Tuning an antibody against a bacterial monooxygenase

The target is a bacterial antibiotic biosynthesis monooxygenase, or possibly one domain of it. The site is a largely helical surface, mixing charged and nonpolar side chains, together with parts of the neighbouring strands and loops.

The target sequence: MPVFRLTEFTSRDMSKMVEFAETIREEVAAAGAEFIDVISVGEGKGIVIAKYATQAKMEAATEINKAAFGKMIAAGIVDSDSIRGQSGEITFSF

The starting binder, an antibody Fv: VH: QVQLVQSGAEVKKPGASVKVSCKASGYTFTDYLMHWVRQAPGQGLEWMGYINPDDGETKYNEKFKGKATMTSDTSASTAYMELSSLRSDDTAVYYCARVIDSGWGGFAYWGQGTTVTVSS VL: DIVMTQSPSTLSASVGDRVTITCKASQSELGFPAWYQQKPGKAPKLLISDVTTLQSGVPSRFSGSGSGTEFTLTISSLQPDDFATYFCQQDYLGVYTFGQGTKLEIK

Co-folded model of the target and the binder:
Amino acid sequence: MPVFRLTEFTSRDMSKMVEFAETIREEVAAAGAEFIDVISVGEGKGIVIAKYATQAKMEAATEINKAAFGKMIAAGIVDSDSIRGQSGEITFSF
Amino acid sequence: QVQLVQSGAEVKKPGASVKVSCKASGYTFTDYLMHWVRQAPGQGLEWMGYINPDDGETKYNEKFKGKATMTSDTSASTAYMELSSLRSDDTAVYYCARVIDSGWGGFAYWGQGTTVTVSS
Amino acid sequence: DIVMTQSPSTLSASVGDRVTITCKASQSELGFPAWYQQKPGKAPKLLISDVTTLQSGVPSRFSGSGSGTEFTLTISSLQPDDFATYFCQQDYLGVYTFGQGTKLEIK
Repeated sequence: MPVFRLTEFTSRDMSKMVEFAETIREEVAAAGAEFIDVISVGEGKGIVIAKYATQAKMEAATEINKAAFGKMIAAGIVDSDSIRGQSGEITFSF
Repeated sequence: QVQLVQSGAEVKKPGASVKVSCKASGYTFTDYLMHWVRQAPGQGLEWMGYINPDDGETKYNEKFKGKATMTSDTSASTAYMELSSLRSDDTAVYYCARVIDSGWGGFAYWGQGTTVTVSS
Repeated sequence: DIVMTQSPSTLSASVGDRVTITCKASQSELGFPAWYQQKPGKAPKLLISDVTTLQSGVPSRFSGSGSGTEFTLTISSLQPDDFATYFCQQDYLGVYTFGQGTKLEIK
């Protein structure tokens, strides 16, 4: 019943993305995720990793998450055509 | 075997109210939002809003604020939508819907629809 | 607010034809459109989610593509069961918007 959302993106400047993410910390906290991490995977590519207690909570968070990405796109930090997402329930945990 | 079963057709006069029900089975009712979608005769689909059965949180399409009220009863695994102050242009089929099991968006599961007819 | 515009509004085609239905969003946003088939008197049936993901039980002749503001549904070889109305859908800032529909009729 817990679900993960993974959102891939490309940024022209990951350090500016981190600076911007700090300015929206409170807004993103309202999304109701158990946690949200952003990882760098090289070549300006990043992945947002979010865990939600239920799919309903993940669905309801979509507005906040899209608004946050929208602000990063408007600031020129994230390439809008690079954003790809997927989600899923946990199949197995060690 | 997710199933959404809606209440039967309703015929109402202008000014009345109607409450449509949607009983869910085959999944954990509180794990998913319940969406409502309207289709007027010969028209397309309009998203009306959702309820989160876990905490009662709702979101409405601005067009339907003040017209529709969405509630749920978690003990009965049933969502409700009440339409108030009915007018003839509220005549439509009303669907409940739930998103796919995994992935991004899309309503994979639909109720059979409830026809609400408003006539004098 | 986002508007989803489908084209064409009505399409006449024959069994075996390749058909394409286009859906355009009024804004370039994070779009993950879905496609639905609806027959008279029935609830919509989800065909494709997340631009390209074919739903279980949907024939492989259906496919989706697109990015940005323009998305397409393609039926590679039209079958008699495919005559129906088709809708696209997108979620924008937690508001779900459907295209106006495309009626696919037998020629």

Residues are numbered sequentially along each chain, and those marked heavy-chain or light-chain belong to the antibody. Every structure here is predicted, and every effect comes from comparing modelled interfaces, not from measurement. Each variant is judged against the parent, the best design so far, and its mutations carry forward only if it becomes the new parent.

1. Heavy-chain Tyr50 grazes the target's Ala60, and the backbone of light-chain Asp91 hydrogen-bonds to the target's Lys66. What verdict would you give threonine in place of Tyr50 together with arginine in place of Asp91? Unfavourable; predicted binding goes down. The complex has no reliable modelled arrangement, and neither mutation can be blamed alone.

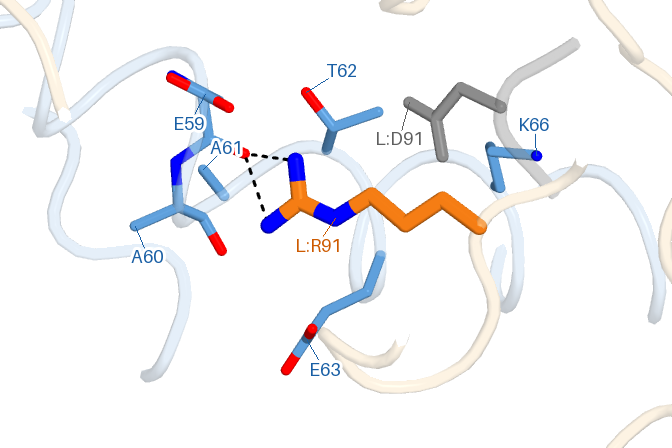
Arginine in place of light-chain Asp91, with the old side chain gray, the new one orange, and target residues including Glu59, Thr62, Glu63 and Lys66 blue. Throughout, dashed lines are the polar contacts of just the one model drawn; the text follows the consensus of the predictions, so the two can differ.

2. Light-chain Leu30 rests against the target's Lys66, Phe69 and Ile83. Say we put phenylalanine in its place: gain, loss, or no real change in binding? No real change is predicted. The ring keeps those contacts and also reaches the target's Ile73, which suggests that leucine already covers this largely nonpolar patch well enough.

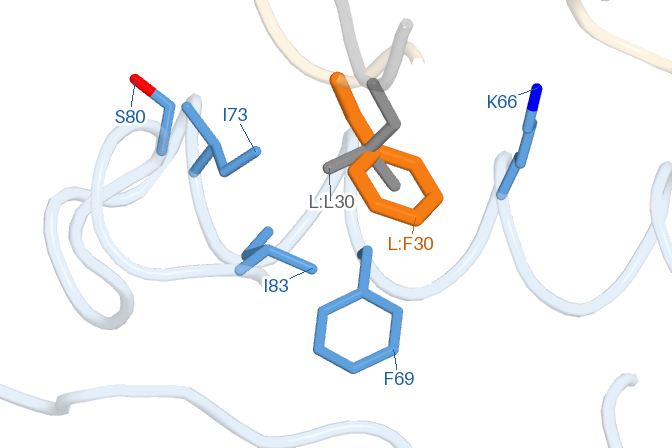
Phenylalanine in place of light-chain Leu30, beside the target's Lys66, Phe69, Ile73 and Ile83.

3. Light-chain Asp50 only brushes the target's Gly85. With tyrosine in its place, how well does the antibody bind? Probably about as well as before, by the prediction. Tyrosine hydrogen-bonds to the Gly85 backbone, but that may simply replace a bond to water.

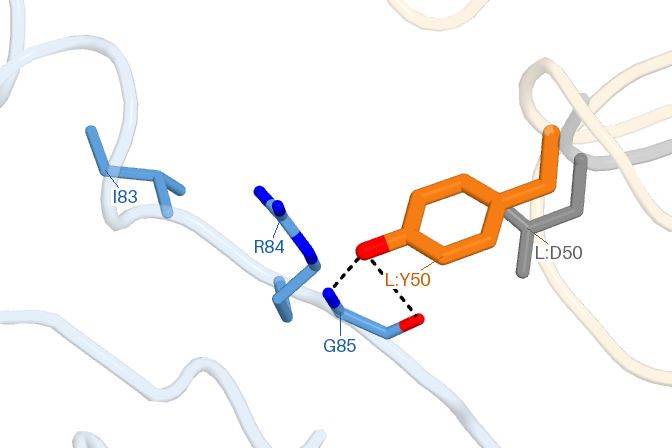
Tyrosine in place of light-chain Asp50, beside the target's Ile83, Arg84 and Gly85.

4. Heavy-chain Asp31 lies against the target's Met1 and makes backbone-to-backbone hydrogen bonds with its Gln55 and Ala56. How would you judge methionine in place of Asp31? Unfavourable; computed binding falls. No dependable pose emerges. Methionine could in principle make the same backbone bonds, so its longer, uncharged side chain may be what unsettles this close approach.

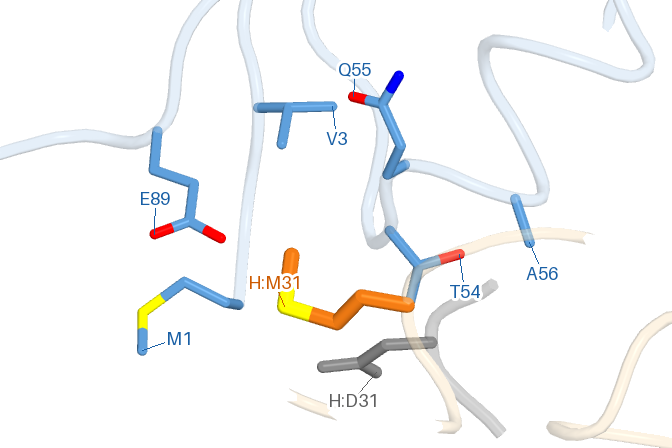
Methionine in place of heavy-chain Asp31, near the target's Met1, Gln55, Ala56 and Glu89.

5. Light-chain Phe32 makes glancing contact with the target's Ile83. Suppose leucine takes its place: does binding rise, fall or hold? It is predicted to hold. Leucine finds no lasting contact, while light-chain Tyr96 gains a hydrogen bond to the target's Glu59. The ring may contribute little, or the new bond may offset its loss.

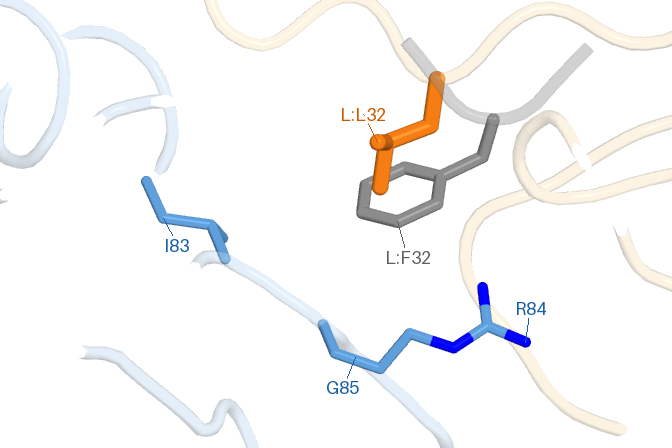
Leucine in place of light-chain Phe32, near the target's Ile83, Arg84 and Gly85.

6. Light-chain Asp91 meets the target through its backbone hydrogen bond to Lys66. With leucine in place of Asp91, how well does the antibody bind? Better than before, the model predicts, and this variant becomes the parent. Leucine keeps the bond and settles against the target's Thr62. It probably helps both by adding nonpolar contact and by removing a negative charge near the target's Glu63.

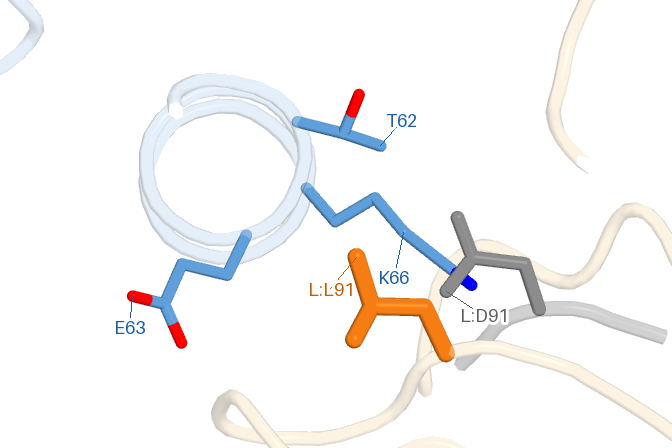
Leucine in place of light-chain Asp91, beside the target's Thr62, Glu63 and Lys66.

7. In this parent, heavy-chain Asp31 hydrogen-bonds to the target's backbone at Met1, Gln55 and Ala56, but sits near the like charge of the target's Glu89. What is your verdict on histidine in its place? Strongly unfavourable; predicted binding drops sharply. The antibody can no longer be placed with confidence. Any relief from repulsion seems to be outweighed by the loss of aspartate's compact fit.

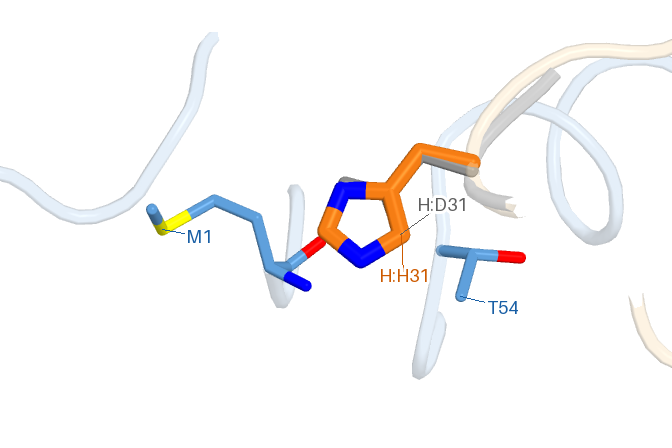
Histidine in place of heavy-chain Asp31, near the target's Met1 and Thr54.

8. Heavy-chain Trp104 spreads across the target's Arg5, Thr7, Thr62, Asn65 and Gly85. Say we put glycine in its place: gain, loss, or no real change? A large predicted loss, with no trustworthy pose. Tryptophan spans the target's strands and helix, and removing its side chain probably leaves a wide gap between the partners.

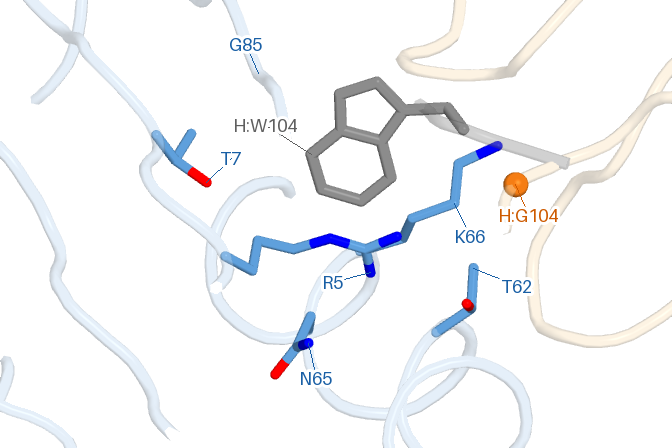
Glycine in place of heavy-chain Trp104, among the target's Arg5, Thr7, Thr62, Asn65 and Gly85.

9. Light-chain Leu91 touches the target's Thr62 and bonds through its backbone to the target's Lys66. How well does the antibody bind with tyrosine in place of Leu91? Less well, according to the model. Tyrosine keeps both interactions and also leans on Lys66, so the contacts alone do not explain the decline. A rigid ring may fit less comfortably than leucine.

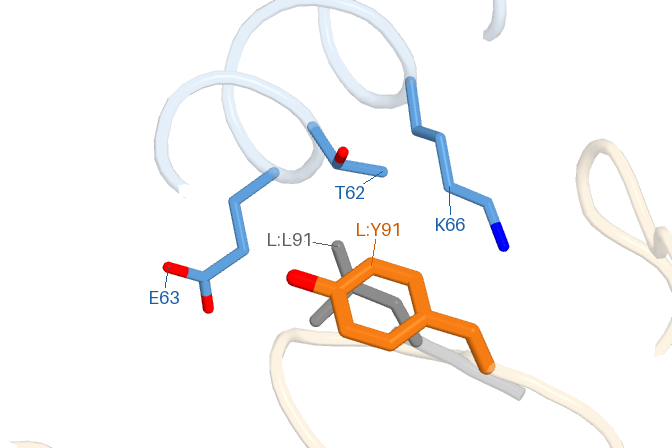
Tyrosine in place of light-chain Leu91, beside the target's Thr62, Glu63 and Lys66.

10. Heavy-chain Leu33 sits on the target helix at Ala56, Glu59 and Ala60. How would you rate tryptophan in its place? Very unfavourable; computed binding goes far down. No convincing complex forms in the model. The small alanines presumably let the helix come close, leaving too little room for a double ring.

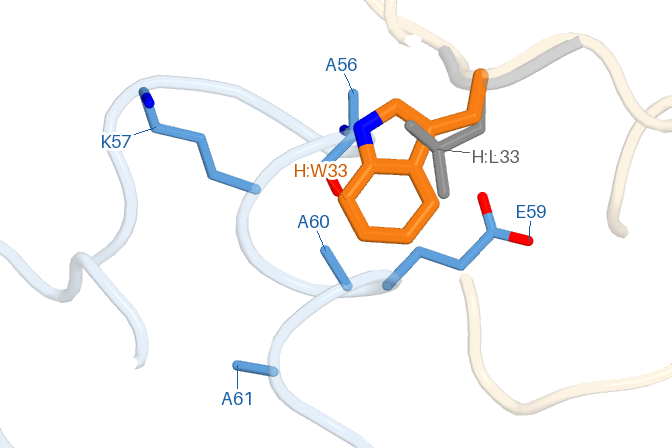
Tryptophan in place of heavy-chain Leu33, laid onto the parent's pose beside the target's Ala56, Glu59 and Ala60.

11. Heavy-chain Asp31 still bonds to the target's backbone at Met1, Gln55 and Ala56. Suppose we put methionine in its place, now with light-chain Leu91 present: gain, loss, or neither? A large loss is predicted, and the pose is uncertain. Taken with the histidine result, this suggests that the position needs a short, hydrogen-bonding side chain.

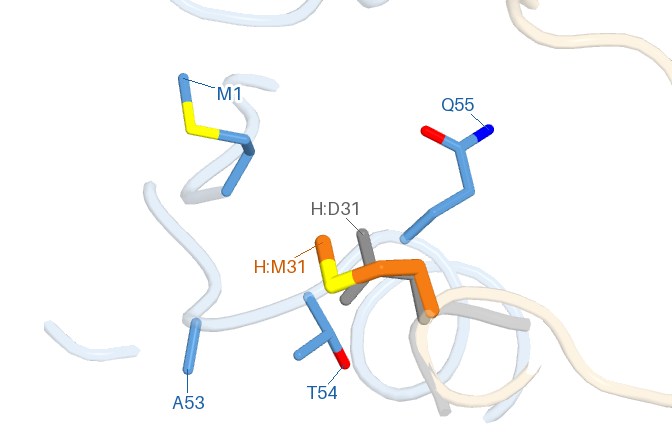
Methionine in place of heavy-chain Asp31, near the target's Met1, Ala53, Thr54 and Gln55.

12. Heavy-chain Trp104 reaches from the target's strands at Arg5, Thr7 and Gly85 to its helix at Thr62 and Asn65. After tyrosine takes its place, how well does the antibody bind? Probably about as well as before, in the model. Tyrosine lies against Arg5 and hydrogen-bonds to it, while light-chain Phe32 loses contact with the target's Ile83. Unlike glycine, a smaller ring with a polar tip can apparently stand in.

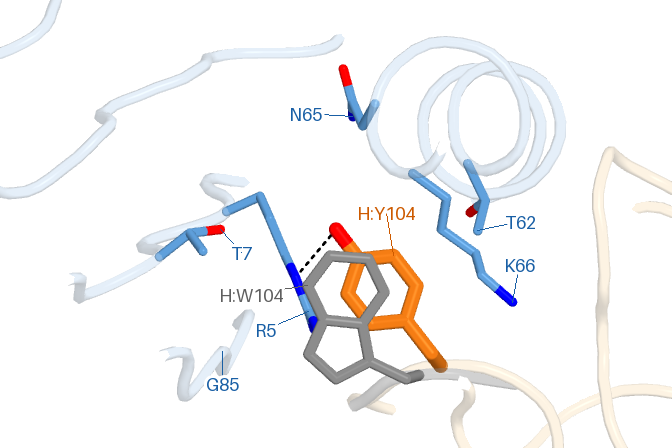
Tyrosine in place of heavy-chain Trp104, among the target's Arg5, Thr7, Thr62, Asn65 and Gly85.

13. Heavy-chain Tyr32 rests on the target's Gln55. What verdict would you give histidine in its place? Favourable; predicted binding goes up, making this the parent. Histidine keeps the Gln55 contact and also touches and hydrogen-bonds to the target's Glu59, the likely source of the gain. Meanwhile heavy-chain Asp31 loses its bonds to the target's Met1 and Gln55, along with its closeness to the like-charged Glu89.

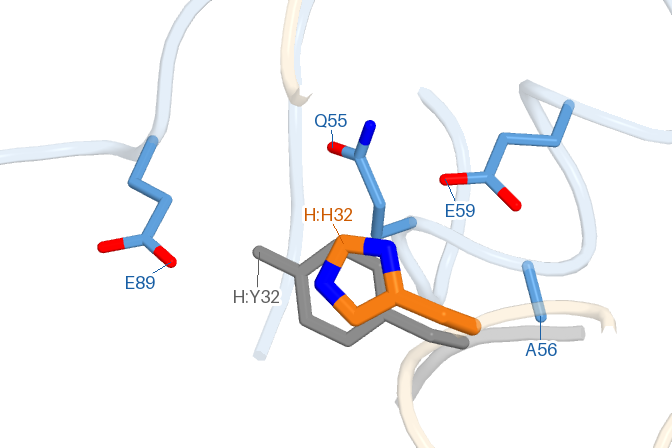
Histidine in place of heavy-chain Tyr32, near the target's Gln55, Ala56, Glu59 and Glu89.

14. Heavy-chain Asn52 skims the target's Ala56, and heavy-chain Val99 presses on the target's Glu59. Say we put aspartate in place of Asn52 and glycine in place of Val99: gain, loss, or no real change? A predicted gain, and both mutations carry forward. Asp52 forms a salt bridge with the target's Lys57, while Gly99 hardly reaches Glu59. Heavy-chain His32 and Leu33 lose their hydrogen bonds to Glu59, but heavy-chain Asp31 regains its lost bonds and the backbone of heavy-chain Gly103 bonds to the target's Arg5. Charge pairing, a more flexible loop or both could be responsible.

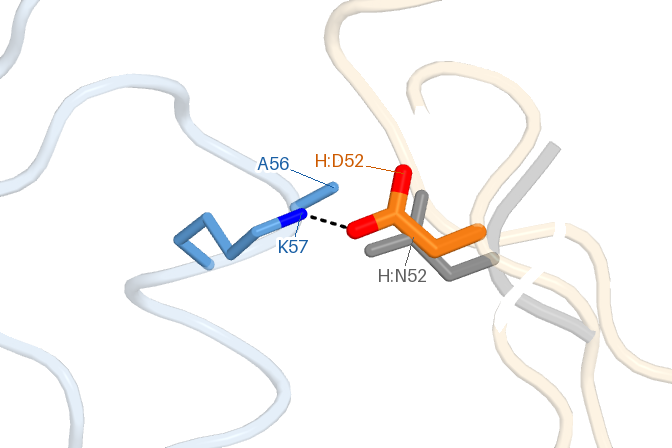
Aspartate in place of heavy-chain Asn52, beside the target's Ala56 and Lys57.

15. Heavy-chain His32 now touches only the target's Gln55. With tyrosine back in its place, how well does the antibody bind? Better, by the prediction, and this becomes the parent. Tyrosine also touches just Gln55, so the contacts give no clear reason. Perhaps the larger ring is the better fit once histidine has lost its bond to the target's Glu59.

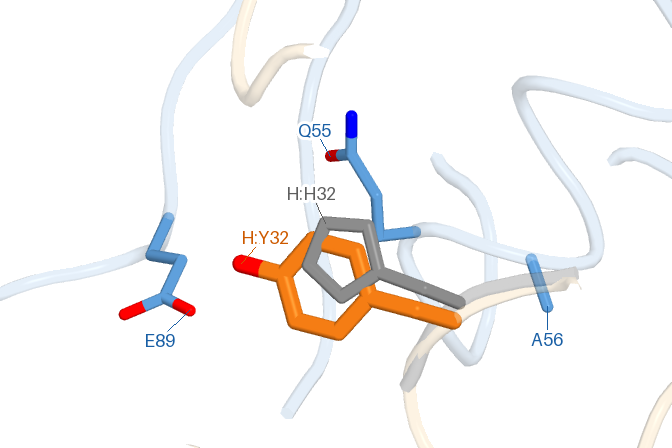
Tyrosine in place of heavy-chain His32, near the target's Gln55, Ala56 and Glu89.

16. Heavy-chain Asp55 forms a salt bridge with the target's Lys57, and light-chain Leu91 contacts the target's Thr62, Glu63 and Lys66. How would you judge glycine in place of Asp55 plus aspartate in place of Leu91? Unfavourable; modelled binding declines. Gly55 has no stable contact, and Asp91 keeps only the backbone bond to Lys66. Heavy-chain Ile100, Asp101 and Ser102 lose hydrogen bonds, although heavy-chain Asp54 and Trp104 gain contacts. The missing salt bridge and nonpolar contact may both matter, but their shares cannot be separated.

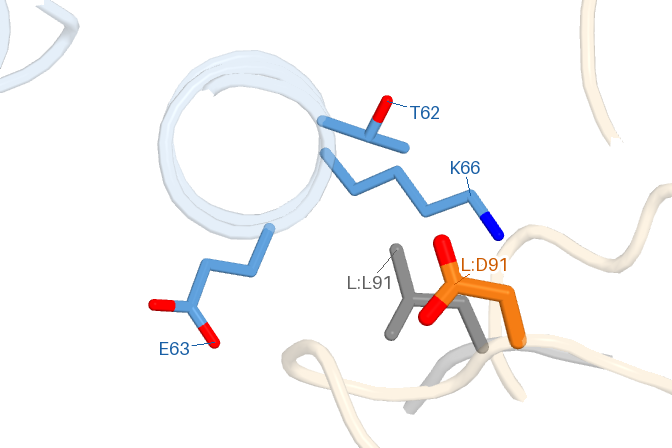
Aspartate in place of light-chain Leu91, beside the target's Thr62, Glu63 and Lys66.

17. Heavy-chain Leu33 covers the target's Ala56, Glu59 and Ala60. Suppose histidine takes its place: does binding rise, fall or hold? It is predicted to fall. Histidine keeps those contacts and adds hydrogen bonds to Glu59 and the Ala56 backbone, while light-chain Leu91 loses touch with the target's Glu63. The new bonds may not repay the cost of burying a polar ring against alanines.

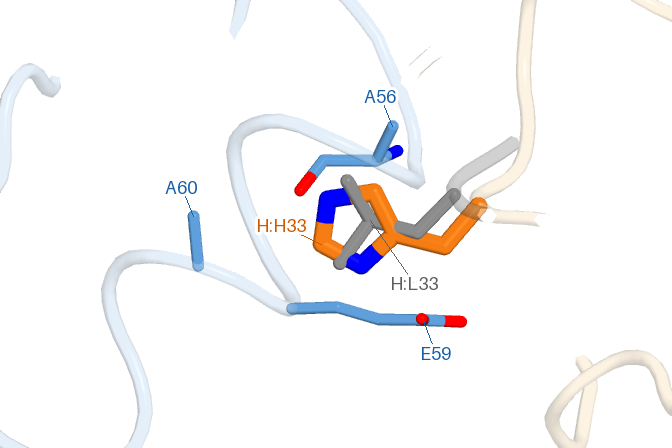
Histidine in place of heavy-chain Leu33, beside the target's Ala56, Glu59 and Ala60.

18. Heavy-chain Ser102 hydrogen-bonds to the backbone and side chain of the target's Ser87, and light-chain Leu93 just reaches the target's Glu63. With glutamine in place of Ser102 and valine in place of Leu93, how well does the antibody bind? It is expected to bind about as well as before. Glutamine keeps the bond to the Ser87 backbone and trades the other for packing, valine remains marginal, and heavy-chain Ile100 loses its backbone bond to the target's Gln55. These small shifts seem to balance out.

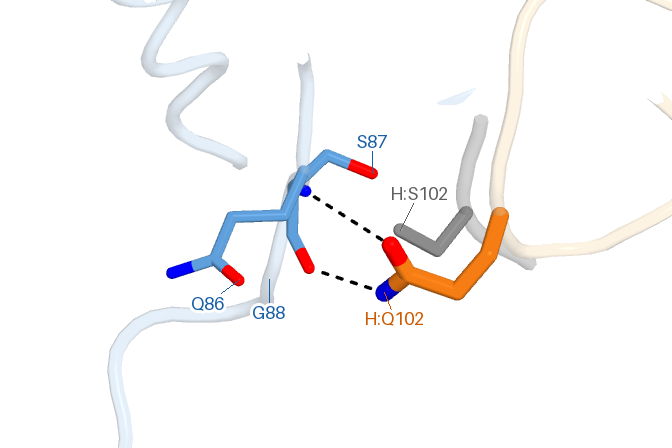
Glutamine in place of heavy-chain Ser102, beside the target's Gln86, Ser87 and Gly88.

The best design overall is variant 15, which has a confidently modelled interface and is predicted to bind far better than the start. It differs from the start by light-chain Leu91 and heavy-chain Asp52 and Gly99.

Its sequence: VH: QVQLVQSGAEVKKPGASVKVSCKASGYTFTDYLMHWVRQAPGQGLEWMGYIDPDDGETKYNEKFKGKATMTSDTSASTAYMELSSLRSDDTAVYYCARGIDSGWGGFAYWGQGTTVTVSS VL: DIVMTQSPSTLSASVGDRVTITCKASQSELGFPAWYQQKPGKAPKLLISDVTTLQSGVPSRFSGSGSGTEFTLTISSLQPDDFATYFCQQLYLGVYTFGQGTKLEIK

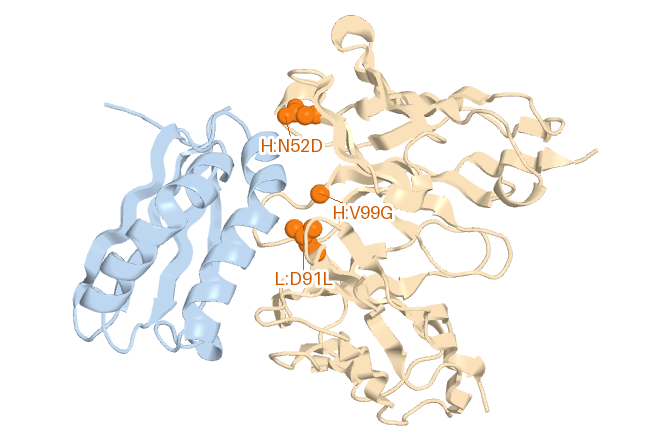
The whole final complex, with the target pale blue, the antibody pale orange and the side chains that differ from the start as orange spheres.

So what does this target want from a binder? Along its helix, the predictions favour medium-sized nonpolar side chains: heavy-chain Leu33 over the target's Ala56 and Ala60, and light-chain Leu91 against its Thr62 and Glu63. They favour acids around the target's Lys57, supplied by heavy-chain Asp52, Asp54 and Asp55, although Asp52 is tested only alongside heavy-chain Gly99. They also favour a compact aspartate at heavy-chain 31 and an aromatic ring, tryptophan or tyrosine, at heavy-chain 104, with the preceding loop residues hydrogen-bonding to the target's Arg5, Gln55 and Ser87. The choice at heavy-chain 32 depends on its surroundings, with histidine ahead when it reaches the target's Glu59 and tyrosine ahead when histidine does not.

Light-chain positions 30, 32 and 50 tolerate the mutations tried. The predictions advise against methionine or histidine at heavy-chain 31, bulky or polar rings at heavy-chain 33, glycine at heavy-chain 104, and aspartate or tyrosine at light-chain 91. On this surface, a side chain's size and polarity appear to count for more than an extra contact.